# Side-chain swaps in an antibody Fv against a Polyangium STAS/SEC14 protein

An arginine projected from a helix at the binding site, within reach of two acidic and two aromatic side chains of the antibody. It belonged to the target, a STAS/SEC14 domain-containing protein from Polyangium. All structures and binding changes described here were predicted by computation, and none was confirmed by measurement.

Target sequence: MSGGETRIGKHVVRLEPGDVLVMELRGKILPGEMKALAREADTRLLADGVVFVLCDIAEVTEFNQESRYELRDRPRKLPPHFVAYVGTPAPVRVVLDLIIRATSLITGAKIGHRFFDTRAAARAWFVEIRARSAPRASVTLGSVS

Starting Fv: VH: QVQLQESGPGLVKPSETLSLTCTVSGFSVSDDHWHWVRQAPGKGLEWLGVITYSGSTLYNTPFTSRLTISVDTSKNQFSLKLSSVTAADTAVYYCARFELGAFDHWGQGTLVTVSS VL: EIVLTQSPDFQSVTPKEKVTITCRASMSIYSDLHWYQQKPDQSPKLLIKHASTLESGIPSRFSGSGSGTDFTLTINSLEAEDAATYYCQQGYSFRWTFGQGTKLEIK

Predicted complex (target, then binder):
Amino acid sequence: MSGGETRIGKHVVRLEPGDVLVMELRGKILPGEMKALAREADTRLLADGVVFVLCDIAEVTEFNQESRYELRDRPRKLPPHFVAYVGTPAPVRVVLDLIIRATSLITGAKIGHRFFDTRAAARAWFVEIRARSAPRASVTLGSVS
Amino acid sequence: QVQLQESGPGLVKPSETLSLTCTVSGFSVSDDHWHWVRQAPGKGLEWLGVITYSGSTLYNTPFTSRLTISVDTSKNQFSLKLSSVTAADTAVYYCARFELGAFDHWGQGTLVTVSS
Amino acid sequence: EIVLTQSPDFQSVTPKEKVTITCRASMSIYSDLHWYQQKPDQSPKLLIKHASTLESGIPSRFSGSGSGTDFTLTINSLEAEDAATYYCQQGYSFRWTFGQGTKLEIK
């Protein structure tokens, strides 16, 4: 049903059909916005079966470390999930590695993450993860699964 | 129970490369970020750089052209190389773990003297 | 770069006295200010994290306060073993920085 779109300043959070949450961040992340973004993501992770987060930051012009302190009030025991970061310059990857580590410590969640140049590459990674985790089904002549 | 221990030569000649290794015990080097901090005799603490668990590095501005931090997962170690050293690089070198804004675990430190 | 300026640089103190050490940041670092104790020939030891949270195993005579740019480390009823150099450190912005240190001696 409606994935719904939530706007937080210039940023957009969108639930796709299925298990993918898309976060499109733009410009500077203003005070309070990281907390609001995190709260929206946590809600979807806890309630809506989200397994994959596609976080596109190609349009972010300023990425500061202050934002990580807004993450300290997050729920404990978030479910395992995977985050694909799109458009991340190499120096910013250090910041994101630190944020993900802090998030795992605060929430207790097991969070896999990887960096990509494009959304297509990120989505291909989600497909790869699903294939490794998918149950196998067998179909033979005369049987129905 | 995380323990950090620095090792390497205590004396390095000017213009040569200072090379140190930190051995991590009680924790996998692949599961966290690892830092180097130094302290010149009688002076304060100076952060040098970090290597993250994804292999990304960030160095303090004065060291960007001379510093390399690397990881050897098979030995559960991370290392520092500082090229073209001078007497100003004489210091106690610490490896450290940084969590949630603070350095919560430190090695014992090793003095490296740069002298002819 | 965020500069941390400690005061005083040095203080000679009598046991049982209350000691106050300040750290001023060159810009707001919110509560991302941490305090360390370093005794001669030893590694720094984390005392207080996030301005006011006492690290496990640290005596309750140590406390921290402040936010923004002005921070204080307090030692209530100083003990002889508290003679050391104390450092503040900011964890707010990459290229972490330390204050210049405050040396406490017992008189």
């Amino acid at each position: 049903m409606s994935g719904g779109e939530t706007r937080i300043g210039k940023h957009v959070v969108r639930l796709e059909p299925g298990d993918v949450l898309v976060m499109e961040l733009r410009g500077k992340i203003l005070p309070g916005e990281m907390k609001a973004l995190a709260r929206e993501a946590d809600t979807r992770l806890l309630a809506d079966g989200v397994v994959f987060v596609l976080c596109d930051i190609a349009e972010v012009t300023e990425f500061n470390q202050e934002s990580r302190y807004e993450l300290r009030d997050r729920p404990r025991k978030l479910p395992p999930h995977f985050v694909a970061y799109v458009g991340t310059p190499a120096p910013v990857r250090v910041v994101l590695d630190l944020i993900i580590r802090a998030t795992s410590l605060i929430t207790g969640a097991k969070i896999g993450h990887r960096f990509f140049d494009t959304r297509a590459a990120a989505r291909a990674w989600f497909v790869e993860i699903r294939a490794r985790s998918a149950p196998r089904a067998s179909v033979t002549l005369g049987s129905v699964s | 129970q995380v323990q950090l221990q620095e090792s390497g030569p205590g004396l390095v000649k000017p213009s040569e490369t200072l090379s140190l290794t930190c051995t991590v015990s009680g924790f996998s080097v692949s599961d966290d970020h690892w830092h180097w901090v130094r302290q010149a005799p009688g002076k304060g603490l100076e952060w040098l750089g970090v290597i993250t668990y994804s292999g990304s590095t960030l160095y303090n501005t004065p060291f960007t052209s001379r510093l390399t931090i690397s990881v050897d997962t098979s030995k559960n170690q991370f290392s520092l190389k500082l090229s073209s050293v001078t007497a100003a690089d004489t210091a106690v070198y610490y490896c450290a773990r940084f969590e949630l804004g603070a350095f919560d675990h430190w090695g014992q430190g090793t003095l490296v003297t740069v002298s002819s | 770069e965020i500069v941390l300026t400690q005061s005083p640089d040095f203080q000679s103190v009598t046991p049982k006295e209350k000691v106050t050490i300040t750290c001023r940041a060159s810009m707001s670092i919110y509560s991302d200010l941490h305090w360390y104790q370093q005794k001669p020939d030893q590694s720094p030891k984390l005392l207080i994290k996030h301005a006011s949270t006492l690290e496990s195993g640290i005596p309750s005579r140590f406390s921290g306060s402040g936010s923004g740019t002005d921070f204080t480390l307090t030692i209530n009823s100083l003990e002889a073993e508290d003679a050391a150099t104390y450092y503040c450190q900011q964890g707010y912005s990459f290229r972490w920085t330390f204050g210049q240190g405050t040396k406490l001696e017992i008189k």

Numbering runs sequentially along each chain. Antibody residues are labelled heavy or light, and all others belong to the target.

In the starting model that arginine, Arg101, formed salt bridges with heavy Asp32 and heavy Glu99 and lay against heavy His33 and heavy Tyr53. One helical turn away, Asp97 accepted hydrogen bonds from heavy Thr52 and heavy Ser54. Light CDR3 covered the nonpolar Val94, Val95 and Leu98, and joined light CDR1 in meeting a polar helix bearing Gln65, Glu66, Arg68 and Tyr69. Each mutant was made from, and compared with, the best design at that point, called the parent sequence.

## Mutant 1: light Y92S

The predicted binding of light Y92S was about equal to that of the parent sequence. The CDR3 tyrosine had rested against Glu66 and Tyr69, with a backbone hydrogen bond to Arg68. Serine instead bonded to the backbone of Gln65, perhaps offsetting the lost ring contacts. The swap was not kept.

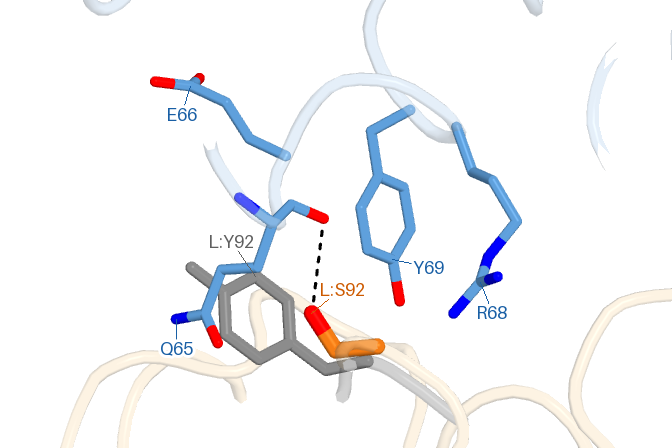
Light Y92S beside target Gln65, Glu66, Arg68 and Tyr69, with the old side chain gray, the new one orange and target residues blue. These views use one predicted model apiece and draw its polar contacts as dashes; the text counts only contacts that most of the models share.

## Mutant 2: heavy S56N

Heavy S56N raised the predicted affinity. The CDR2 serine had only grazed Arg93, Val94 and Asp97, whereas asparagine lay against Arg93 and hydrogen-bonded to Asp97. Its longer amide side chain probably brought a donor within reach of the carboxylate. This mutant became the parent sequence.

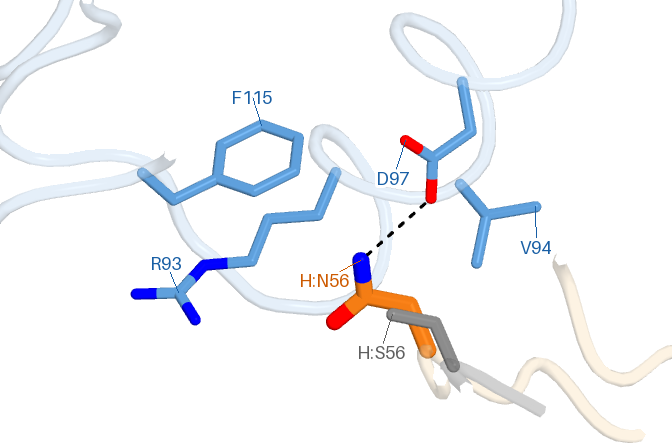
Heavy S56N with target Arg93, Val94, Asp97 and Phe115.

## Mutant 3: heavy L100I

Carrying heavy L100I, the antibody formed a modelled interaction that roughly matched that of the parent sequence. Leucine in CDR3 had covered Ala102 and Leu105, and isoleucine also reached Ile106. This nonpolar patch seemed to accept either branching pattern, and leucine stayed.

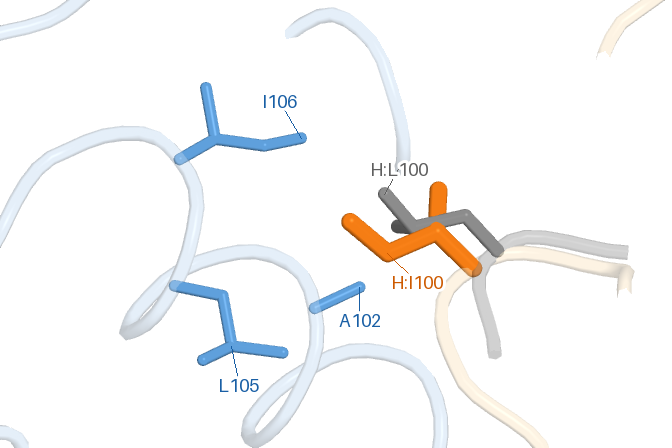
Heavy L100I with target Ala102, Leu105 and Ile106.

## Mutant 4: heavy N56T and light Y30I

Heavy N56T with light Y30I gave a large loss in predicted affinity. Threonine touched Ala90, Arg93 and Val94 but lacked the hydrogen bond to Asp97. The light-chain tyrosine had only brushed Glu66, and isoleucine found no lasting contact. The missing bond was a plausible cause, although neither swap was tested alone. Both were dropped.

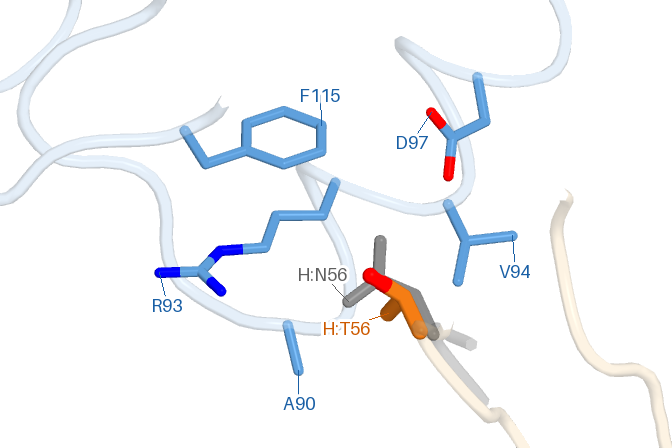
Heavy N56T with target Ala90, Arg93, Val94, Asp97 and Phe115.

## Mutant 5: light Y30V and light Y92S

With light Y30V and light Y92S in place, the antibody was expected to bind about as well as the parent sequence. Both tyrosines had touched Glu66, the first only faintly. Their replacements met Tyr69, valine by packing and serine through a hydrogen bond, while light Asp32 gained a salt bridge to Arg68. Neither ring appeared essential, but the parent sequence stood.

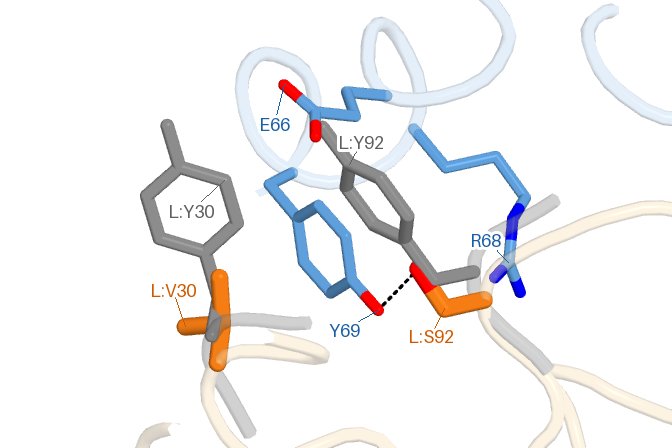
Light Y30V and light Y92S with target Glu66, Arg68 and Tyr69.

## Mutant 6: heavy D32Q and heavy N56Y

Computed binding for heavy D32Q with heavy N56Y was far worse than for the parent sequence. The aspartate had paired with Arg101, and the asparagine had bonded to Asp97. The mutant could not be placed reliably on the target, so its contacts were unknown. Removing a charge or crowding CDR2 with a ring could each have contributed, and neither swap was kept.

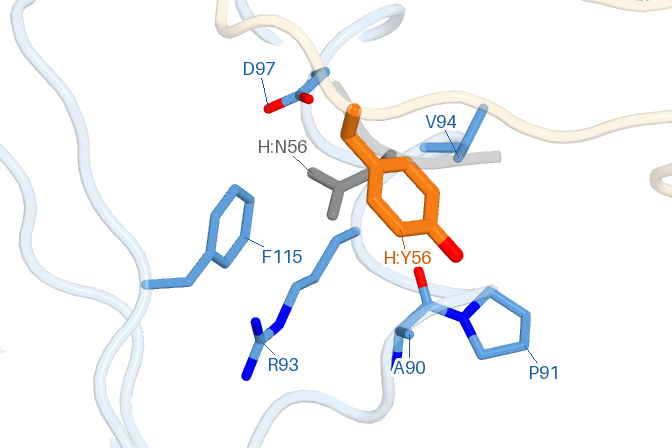
Heavy N56Y with target residues including Arg93, Val94 and Asp97.

## Mutant 7: light Y92S

Light Y92S, now on the parent sequence containing heavy Asn56, neither raised nor lowered predicted affinity appreciably. Tyrosine's contact with Glu66 gave way to a serine that just skimmed Gln65 and Arg68. The ring again seemed to contribute little, and the swap was set aside.

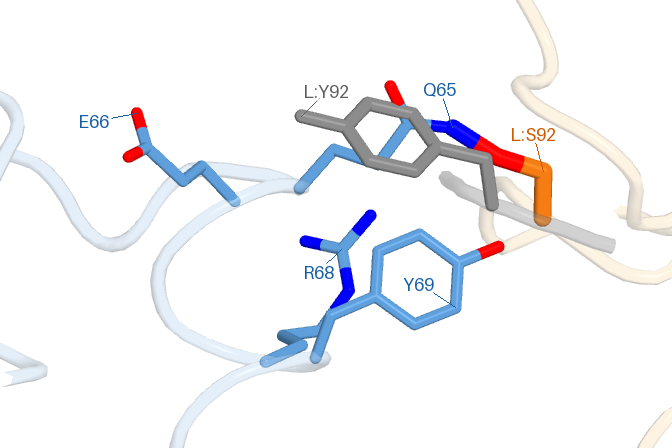
Light Y92S with target Gln65, Glu66, Arg68 and Tyr69.

## Mutant 8: heavy T52N

Carrying heavy T52N, the antibody formed a far weaker predicted interaction. The CDR2 threonine had fitted against Val94 and Asp97 while hydrogen-bonding to the latter, a double role suited to its methyl and hydroxyl groups. Asparagine is longer and lacks the methyl, so it may have fitted poorly, but no dependable binding geometry emerged to show this. Threonine was retained.

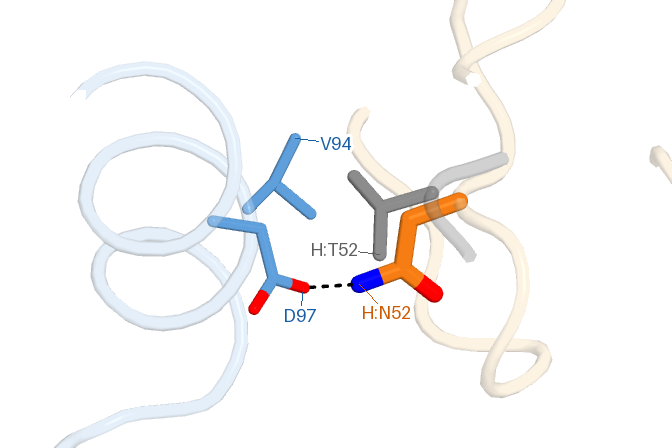
Heavy T52N with target Val94 and Asp97.

## Mutant 9: light W96S

Light W96S gave a loss in computed affinity. The CDR3 tryptophan had pressed against Leu98, while serine made no persistent contact, and light Phe94 also lost touch with Val94. The small polar side chain probably left this hydrophobic surface less well covered. Tryptophan stayed.

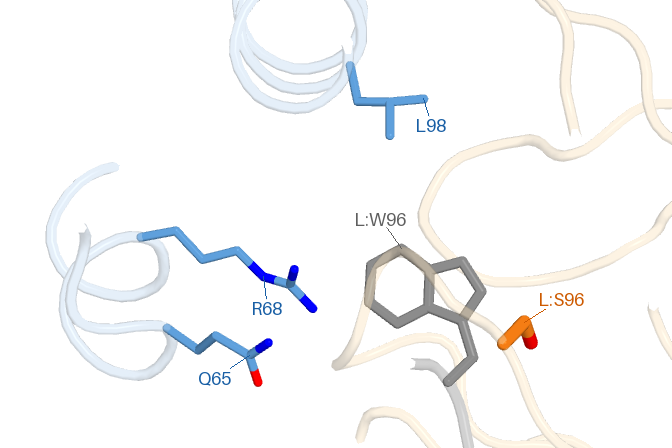
Light W96S with target Gln65, Arg68 and Leu98.

## Mutant 10: light Y92M

With light Y92M in place, the antibody was predicted to bind much as before. Methionine lay against Glu66 as tyrosine had. Aromatic, small polar and flexible nonpolar side chains had now performed alike here, suggesting a permissive position. The parent sequence was unchanged.

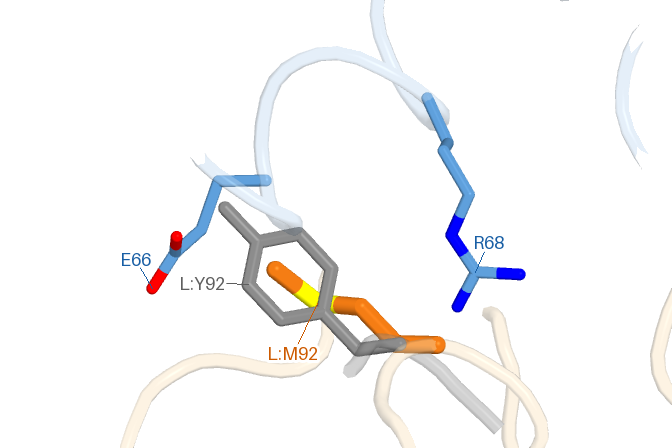
Light Y92M with target Glu66 and Arg68.

## Mutant 11: heavy L100I, light Y92S and light S93Q

Predicted binding for heavy L100I, light Y92S and light S93Q together was better than for the parent sequence. Isoleucine added Ile106 to the contacts with Ala102 and Leu105. Light Ser92 traded the Glu66 contact for hydrogen bonds to Gln65 and Tyr69, plus a backbone bond to Arg68. Light Gln93 only grazed Gln65 and Arg68, much as serine had grazed Gln65.

The first two swaps had each been neutral alone, so the glutamine or the combination may have mattered. All three entered the parent sequence.

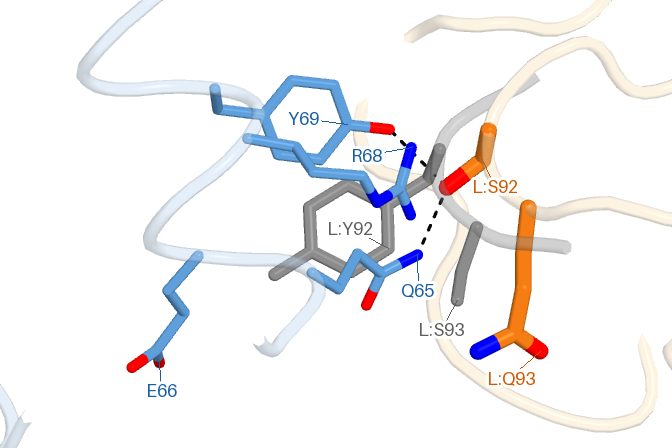
Light Y92S and light S93Q with target Gln65, Glu66, Arg68 and Tyr69.

## Mutant 12: heavy Y53E

Heavy Y53E sharply lowered the predicted affinity. The CDR2 tyrosine had lain against Asp97, Arg101 and His113 and bonded to the backbone of Asp97. Glutamate kept only a glancing contact with His113 and formed no salt bridge to Arg101. Losing the broad ring probably hurt, and a negative charge near Asp97 may have added to the cost. The swap was dropped.

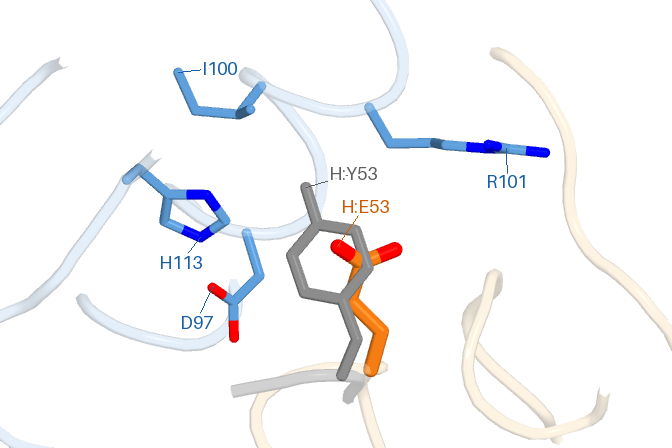
Heavy Y53E with target Asp97, Ile100, Arg101 and His113.

## Mutant 13: heavy H33Y, heavy Y53I and light W96L

Carrying heavy H33Y, heavy Y53I and light W96L, the antibody formed a far weaker computed interaction. The histidine and tyrosine had both contacted Arg101 and bonded to the Asp97 backbone, while the histidine and tryptophan had covered Leu98. The mutant had no trustworthy placement. Reshaping three central side chains likely spoiled the fit, but no single swap could be blamed, and none was kept.

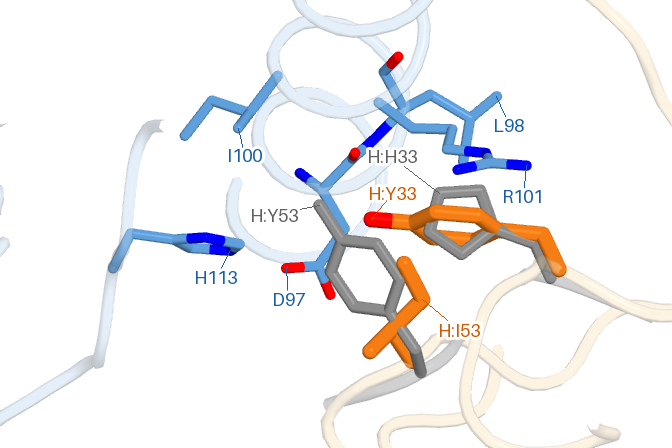
Heavy H33Y and heavy Y53I, laid onto the parent sequence's pose, with target Asp97, Leu98, Ile100, Arg101 and His113.

## Mutant 14: heavy D31E and heavy N56A

Heavy D31E with heavy N56A gave a loss in modelled affinity. Either acid at heavy position 31 scarcely reached Arg101. Alanine preserved the Arg93 contact but could not bond to Asp97, and new contacts from heavy Ser54 to Arg93 and Phe115 apparently did not compensate. This fitted a role for the asparagine's amide without isolating it. Both swaps were discarded.

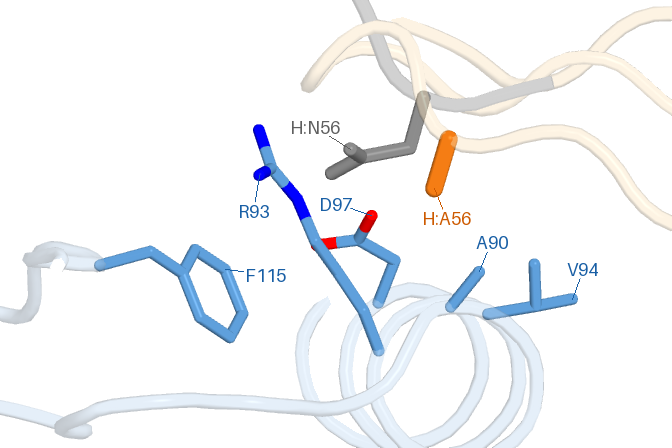
Heavy N56A with target Ala90, Arg93, Val94, Asp97 and Phe115.

## Mutant 15: heavy E99V and light G91S

With heavy E99V and light G91S in place, the antibody was expected to bind better. The heavy CDR3 glutamate had formed a salt bridge with Arg101 and leaned on Leu105, whereas valine merely brushed Leu105. Light Ser91 just reached Arg72, where glycine had made no stable contact. Light Asp32 and light Ser92 both lost hydrogen bonds to Tyr69. These contacts did not explain the gain, and neither swap was tested alone. The pair joined the parent sequence.

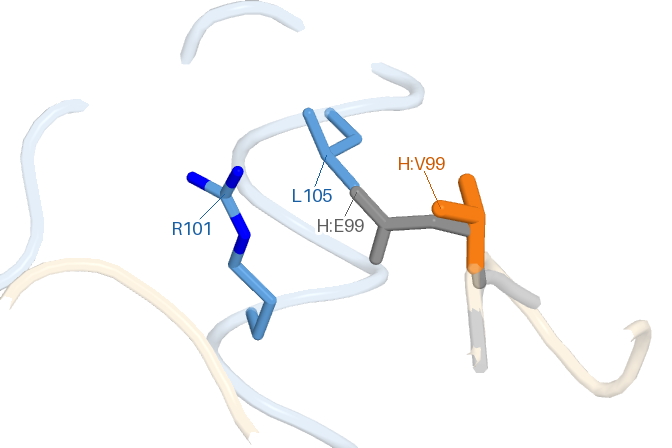
Heavy E99V with target Arg101 and Leu105.

## Mutant 16: heavy H33N, heavy N56D and heavy F98W

Predicted binding for heavy H33N, heavy N56D and heavy F98W together was far worse than for the parent sequence. Heavy Asn33 still met Leu98 but lost histidine's hold on Asp97 and Arg101. Heavy Asp56 gained a salt bridge to Arg93, yet set a like charge beside Asp97 in place of a hydrogen bond. Tryptophan met Leu98 more fully than phenylalanine had. The disruption around Asp97 plausibly outweighed the added contacts, and the swaps were not kept.

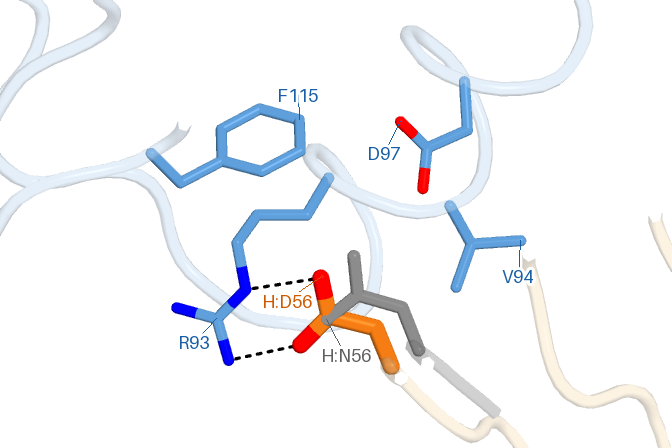
Heavy N56D with target Arg93, Val94, Asp97 and Phe115.

## The resulting design

Mutant 15 was the best overall, carrying heavy S56N, E99V and L100I with light G91S, Y92S and S93Q. It was predicted to bind far better than the starting Fv, and its interface was modelled with confidence.

Final Fv: VH: QVQLQESGPGLVKPSETLSLTCTVSGFSVSDDHWHWVRQAPGKGLEWLGVITYSGNTLYNTPFTSRLTISVDTSKNQFSLKLSSVTAADTAVYYCARFVIGAFDHWGQGTLVTVSS VL: EIVLTQSPDFQSVTPKEKVTITCRASMSIYSDLHWYQQKPDQSPKLLIKHASTLESGIPSRFSGSGSGTDFTLTINSLEAEDAATYYCQQSSQFRWTFGQGTKLEIK

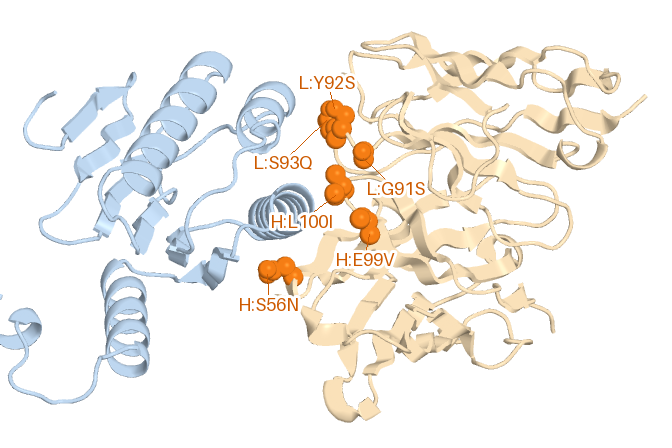
The whole final complex, with the target pale blue, the antibody pale orange and side chains that differ from the start as orange spheres.

## What this target wants from a binder

The predictions favored neutral hydrogen-bond donors around target Asp97, supplied by heavy Thr52, Ser54 and Asn56. Single swaps supported the threonine and asparagine, while the serine was never varied. Around target Arg101 they favored the ring of heavy Tyr53. The imidazole of heavy His33 and the charge of heavy Asp32 also appeared useful, though both were changed only alongside other residues. The second salt bridge, from heavy Glu99, was absent from the best design.

The target's nonpolar surface was best served by hydrophobic cover: light Trp96 on Leu98, the unvaried light Phe94 over Val94, Val95 and Leu98, and leucine or isoleucine at heavy position 100 against Ala102 and Leu105. Light position 92, facing the polar helix, tolerated quite different side chains.

The predictions argued against acidic residues near target Asp97, asparagine at heavy position 52 and a small polar residue in place of light Trp96. They supported heavy L100I with light Y92S and S93Q, and heavy E99V with light G91S, as groups, with no gain established for any one member alone.